Target, a DUF2987 domain-containing protein from Paraferrimonas: MKTTLIGLALIGASFSSAAGTFSLEYGGFYDRLNGLKKAEVNMVEVAFYVRPRASASCELNQVNLVVKKQDTQRTELMIGPDNALLLPFDRQLKSDRALVELDLDGDESSCALAISVQSKPLINPSVDSVWLEQLYQQLDKVYAQYAGFPMKYFRPEAKGLTLLNSSDSDISIESRQRLLSLPAGGQLQLTKQELAEIKPFQVTPSKFKATAWY

Starting binder, a 64-residue minibinder: MDDDFLSPYPNFNIVQLAAADDDDDDEEEEAVNPNLPDFVIYYLRRDDDGKKIISFFFVPLPPL

This is the structural model for those sequences.
Amino acid sequence: MKTTLIGLALIGASFSSAAGTFSLEYGGFYDRLNGLKKAEVNMVEVAFYVRPRASASCELNQVNLVVKKQDTQRTELMIGPDNALLLPFDRQLKSDRALVELDLDGDESSCALAISVQSKPLINPSVDSVWLEQLYQQLDKVYAQYAGFPMKYFRPEAKGLTLLNSSDSDISIESRQRLLSLPAGGQLQLTKQELAEIKPFQVTPSKFKATAWY
Amino acid sequence: MDDDFLSPYPNFNIVQLAAADDDDDDEEEEAVNPNLPDFVIYYLRRDDDGKKIISFFFVPLPPL
Repeated sequence: MKTTLIGLALIGASFSSAAGTFSLEYGGFYDRLNGLKKAEVNMVEVAFYVRPRASASCELNQVNLVVKKQDTQRTELMIGPDNALLLPFDRQLKSDRALVELDLDGDESSCALAISVQSKPLINPSVDSVWLEQLYQQLDKVYAQYAGFPMKYFRPEAKGLTLLNSSDSDISIESRQRLLSLPAGGQLQLTKQELAEIKPFQVTPSKFKATAWY
Repeated sequence: MDDDFLSPYPNFNIVQLAAADDDDDDEEEEAVNPNLPDFVIYYLRRDDDGKKIISFFFVPLPPL
């Protein structure tokens, strides 16, 4: 019995769902959001997710925005689907060196911040070639903005788009030349040239997104 | 045999959150995602109360 407790002490601190807090400087989030704003796009968003590593556990219990001036000001932030961090866009928070405080349960070394430049959630469930081509151009503008001068003139060109289907239904996509499949929980990559050839298809709006394919 | 954070979305930049008491060097540059045109650099510091604070920023990849 005593030996088991000693052995579990090496795992036991991680074994119990001990509460842990991690703080990230708001400035990193602000810089990504600000680049998006400067690109002057309307189809693209930046999303920040707290995700588990592999088959580990990573429970996000609370997110606080912390500003330490005369007194510590702590404001609870909303958590979106898939543990999305819903952050304000405010340069003063960067100037004040605000912290985004994460309250995590589980194995802390198994959590990560995942950062995505992606299409905004669809309102209209119909996706067509016009939407795809416009999204490609806007994603290109966003990454040009992130690259900045002079790198924006030397950066790679995206090959096309990656379509991501998180719904439970397969999606058949017809192009001028072939029939494509976007499986449930899967992805499909379309070249820039293919985008113009895509016939309208239907998606579940909250379960579909697209990213640049580099 | 892919390790690390296998994501259904290959287009993530990843910032690993280290354990609170991990004194291992977290100043190393994160692995480059070959499907993205930039990468993230992050590092750990401690505040006056000993709390761990992560800073991060993005760097464009040089052209090939």

The binder pairs its backbone with two target strands, at S23 and E25 and at L113 and I115. Nonpolar target residues such as F22, L24 and F29 share the site with charged ones, including R32, R51, R53 and K68.

All structures and binding effects here are computed and would need experiments to confirm them. Each round mutates the parent sequence, the best binder so far.

## Round 1: Q16→L + F58→L

Binder Q16 grazes target R53, while F58 rests against target R32 and I115. Is this variant a stronger binder than the parent sequence?

Prediction: No, far weaker. L16 leans on R53, but L58 loses I115, and target R32 loses its polar bonds to binder N13 and D38. Leucine may be too small to replace the ring, though either mutation could contribute.

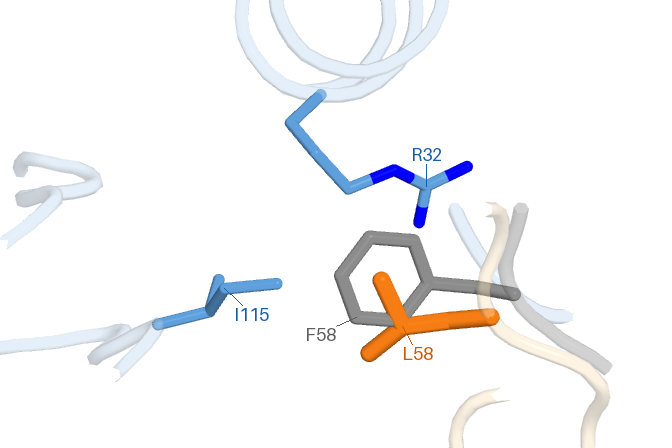
F58→L beside target R32 and I115, with the old side chain gray, the new one orange and target residues blue. Each close-up shows one of several predicted models, with close polar atoms joined by dashes; the discussion ignores those that don't recur across predictions.

## Round 2: L17→F + D47→N

Binder L17 nestles against target F22, C111 and A112, and D47 forms a salt bridge with target K68. Upgrade or downgrade?

Prediction: Neither; a sideways move. F17 reaches additional target residues, including L102 and L104, but loses the backbone hydrogen bond to C111. Neutral N47 gives up the salt bridge. Gains and losses may cancel.

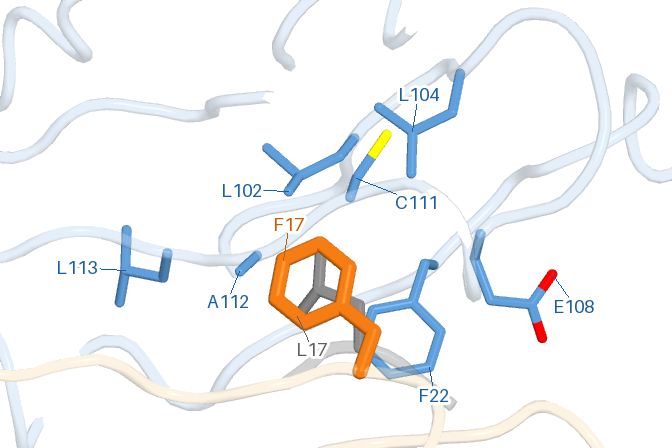
L17→F among target F22, L102, L104 and C111.

## Round 3: D4→N + A18→S

Binder D4 and A18 only brush target R53 and F22, respectively. Keep, cut, or indifferent?

Prediction: Indifferent; binding is flat. N4 makes no lasting contact and S18 stays peripheral, so probably little is at stake.

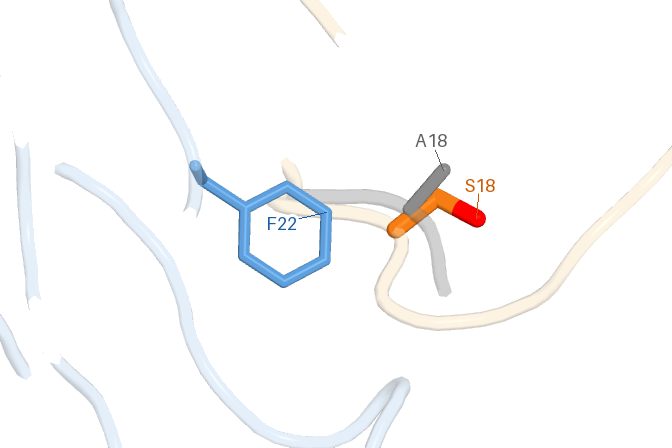
A18→S near target F22.

## Round 4: L17→V + A19→G

Binder L17 lies against target F22, C111 and A112, while A19 skims F22, E108 and S109. Does this variant hold on as well as before?

Prediction: No, far less well. The binder shifts, V17 scarcely reaches F22, and G19 makes no stable contact. Valine may underfill a space that accommodates leucine or phenylalanine, and glycine may loosen the helix.

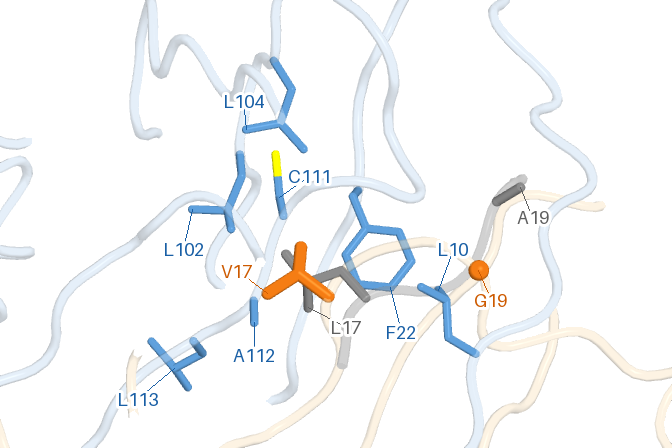
L17→V + A19→G near target F22, C111 and A112.

## Round 5: F12→Q + F58→L

Binder F12, in a loop, touches target Y49, R51, A114 and S116; F58 touches R32 and I115. Is this an upgrade over the parent sequence?

Prediction: No, a large downgrade. Q12 retains only S116, and L58 gains target Y146 but again loses I115. Removing both rings plausibly costs too much packing.

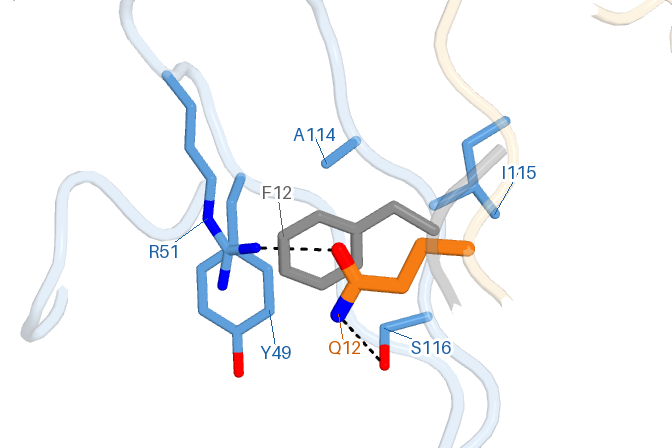
F12→Q beside target Y49, R51, A114 and S116.

## Round 6: P37→M + I54→V

Binder P37 sits against target Y143 and Y214. I54 pairs its backbone with target S23 and E25 and touches L24. Is this variant stronger?

Prediction: No, much weaker. V54 preserves those contacts and adds target F22, whereas M37 leaves the tyrosines for R155 and P156. Losing proline's rigid fit is the likelier cause, though it is not tested alone.

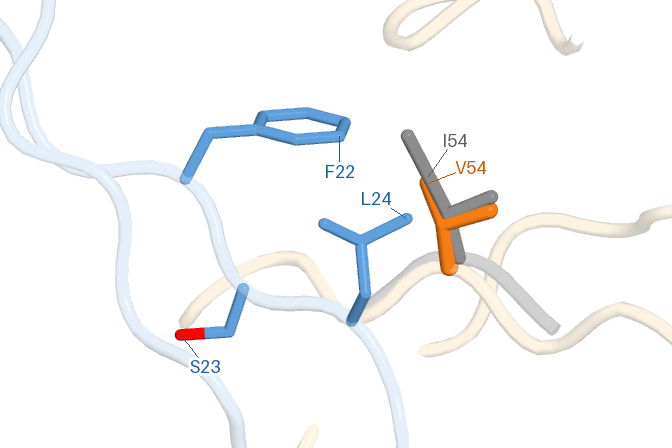
I54→V beside target F22, S23 and L24.

## Round 7: Q16→D + A18→P

Binder Q16 lightly contacts target R53, C111 and A112, and A18 grazes target F22. Is this a step up or down?

Prediction: Neither. D16 forms a salt bridge with R53 and P18 settles against F22, but binder L17 loses A112. The new contacts bring no clear net benefit, and the starting binder remains the parent sequence.

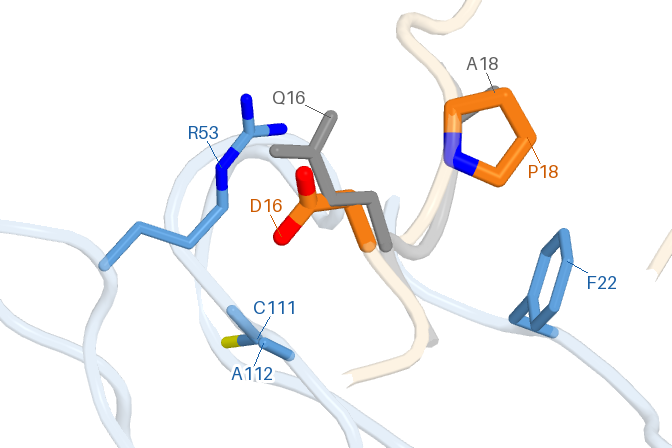
Q16→D + A18→P near target F22, R53, C111 and A112.

## Round 8: P8→L + D21→Q

Binder P8 and D21, in separate helices, have no persistent target contacts. Should we keep this pair, cut it, or shrug?

Prediction: Keep; binding improves, and both mutations enter the parent sequence. L8 packs against target R53 and A54, Q21 brushes S109, and binder Y9 gains a hydrogen bond to the backbone of target P52. Leucine probably adds useful surface and suits the helix better, but the pair shares the credit.

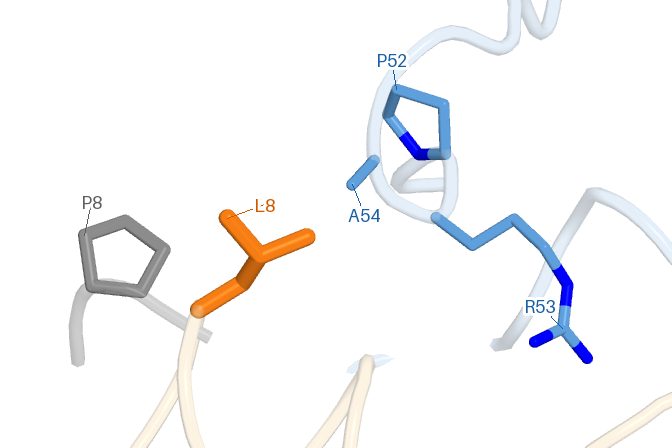
P8→L near target P52, R53 and A54, with the old binder laid onto the new pose.

## Round 9: S55→A + F56→H

Binder S55 hydrogen-bonds to target E25. Its strand neighbor F56 sits among target L24, G28, F29, L113 and I115. Does the binder hold on as well?

Prediction: No, far less well, and no reliable bound structure emerges. Alanine lacks serine's hydroxyl, and polar histidine may suit this greasy pocket poorly.

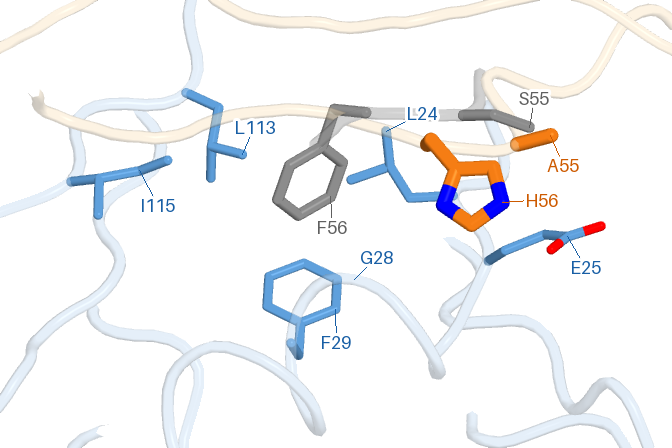
F56→H + S55→A near target L24, E25, F29 and L113.

## Round 10: F12→E + Q16→D

Binder F12 now touches target Y49, A114, I115 and S116, while Q16 grazes R53. Is this an upgrade?

Prediction: Yes, and both mutations join the parent sequence. E12 forms salt bridges with target R51 and K209 while retaining A114 and S116, and D16 pairs with R53. These acids appear to complement a positive patch, which neutral Q12 could not do. D16 also appeared in the flat round 7, hinting that E12 matters more, although the background differs.

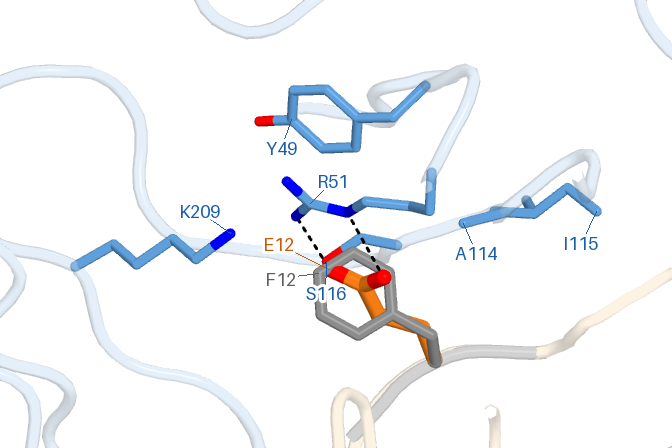
F12→E beside target R51, A114, S116 and K209.

## Round 11: Y9→E + L61→V

Binder Y9 lies against target R51 and P52 and hydrogen-bonds to the P52 backbone. L61 skims target M151. Is this variant stronger than the parent sequence?

Prediction: No, weaker. V61 still skims M151, while E9 only grazes target R51, L164 and K209. Binder F5 and L8 also lose contacts, suggesting that the tyrosine supports this region in a way an extra charge cannot.

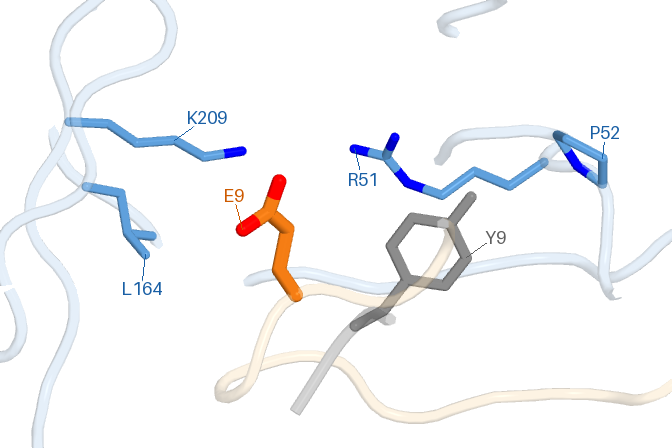
Y9→E near target R51, P52, L164 and K209.

## Round 12: D4→P + F56→Y

Binder D4 now forms a salt bridge with target R53, and F56 fits against target L24, G28, F29 and L113. Upgrade or downgrade?

Prediction: A large downgrade. Neither new residue keeps a stable target contact. The pocket may have no room for tyrosine's hydroxyl, and proline both removes a charge and may disturb the first helix.

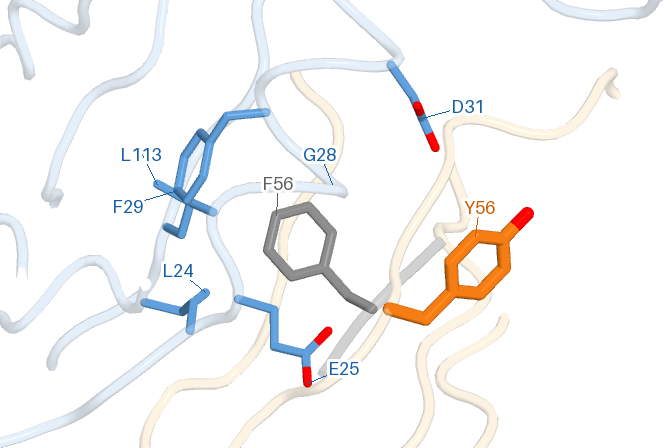
F56→Y near target L24, G28, F29 and L113.

## Round 13: D47→T + I53→M

Binder D47 pairs with target K68, and I53 rests on target L99. What is the call: keep, cut, or indifferent?

Prediction: Cut; binding worsens. M53 retains L99 and adds target S23, while T47 loses the salt bridge. That bridge also disappeared in the flat round 2, so it may not explain everything; binder E12 loses target K209 here too.

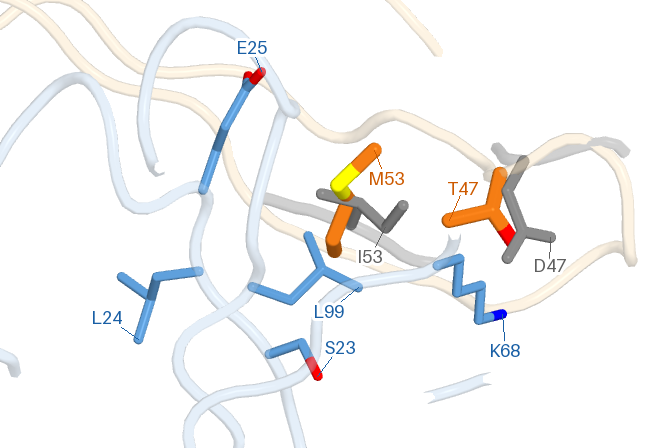
I53→M + D47→T near target S23, K68 and L99.

## Round 14: I54→M + F58→L

Binder I54 contacts target S23, L24 and E25, while F58 contacts R32 and I115. Is the hold as good as before?

Prediction: No, it weakens. M54 keeps the strand pairing and adds target F22, but L58 once more loses I115. All three variants carrying F58→L fare worse, which points toward the missing ring without isolating it.

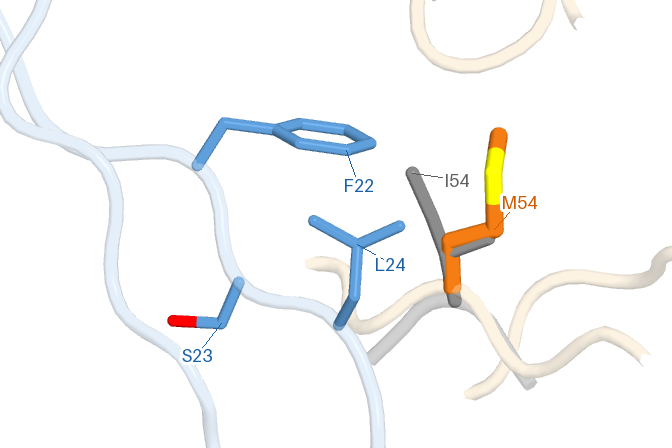
I54→M beside target F22, S23 and L24.

## Round 15: L8→G + F56→T

Binder L8 covers target R53 and A54, and F56 occupies the pocket by target L24 and F29. Does this upgrade the parent sequence?

Prediction: No, it is a steep downgrade, with no trustworthy pose to inspect. Glycine removes the leucine side chain, and threonine is probably too small and polar for the pocket.

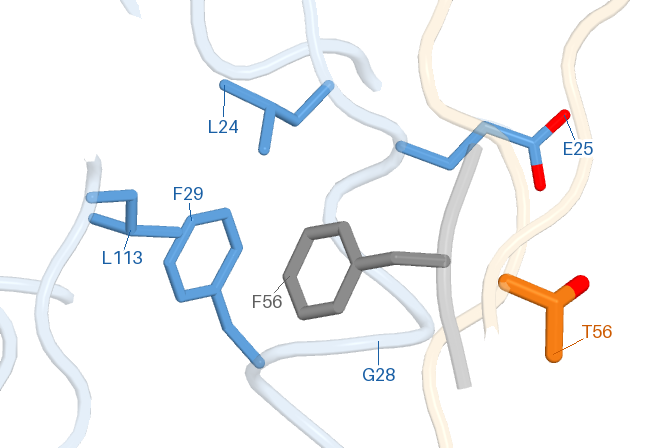
F56→T near target L24, G28, F29 and L113.

## Round 16: R45→Y + F56→K

Binder R45 forms a salt bridge with target E25 but lies near the like-charged R97. F56 packs against target L24, G28, F29 and L113. Is this variant stronger?

Prediction: No, far weaker, and the binder's placement is uncertain. Burying lysine's charge in a nonpolar pocket is likely costly, which obscures any effect of Y45.

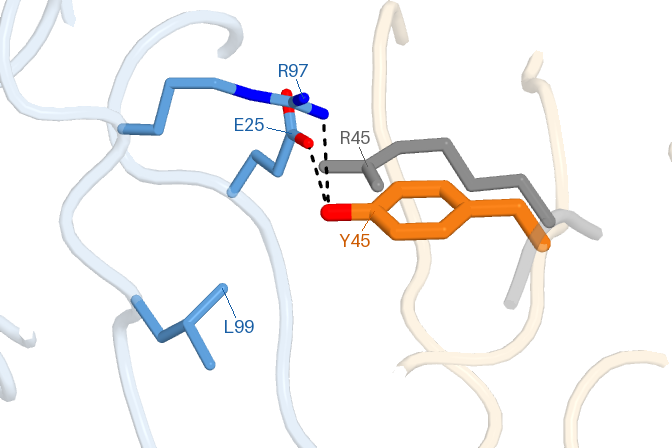
R45→Y near target E25, R97 and L99.

## What the target wants

The best design comes from round 10 and carries P8→L + F12→E + Q16→D + D21→Q: MDDDFLSLYPNENIVDLAAAQDDDDDEEEEAVNPNLPDFVIYYLRRDDDGKKIISFFFVPLPPL

It is predicted to bind far better than the starting binder, with a confidently modelled interface.

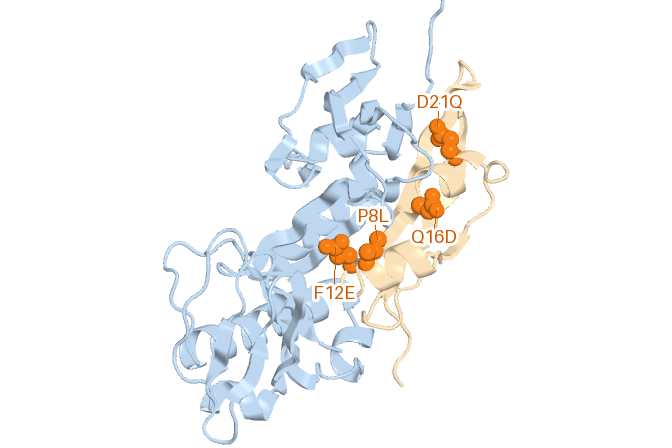
The final complex, with the target pale blue, the binder pale orange and side chains that differ from the start as orange spheres.

The predictions favor a nonpolar core held by backbone pairing through binder N13, V15, L17 and I54. Binder position 56 appears to need phenylalanine against target L24 and F29, since every replacement accompanies a large loss. They also favor F58 against target I115, a large hydrophobic residue at binder position 17 beside target F22, and binder P37 against target Y143 and Y214.

At the positive patch, they favor binder E12 facing target R51 and K209 and binder D16 facing target R53, supported by packing from L8 and Y9. They argue against shrinking the hydrophobic anchors, putting polar groups at position 56, or trading Y9 for another acid. Because the mutations come in pairs, each single-position preference remains an inference.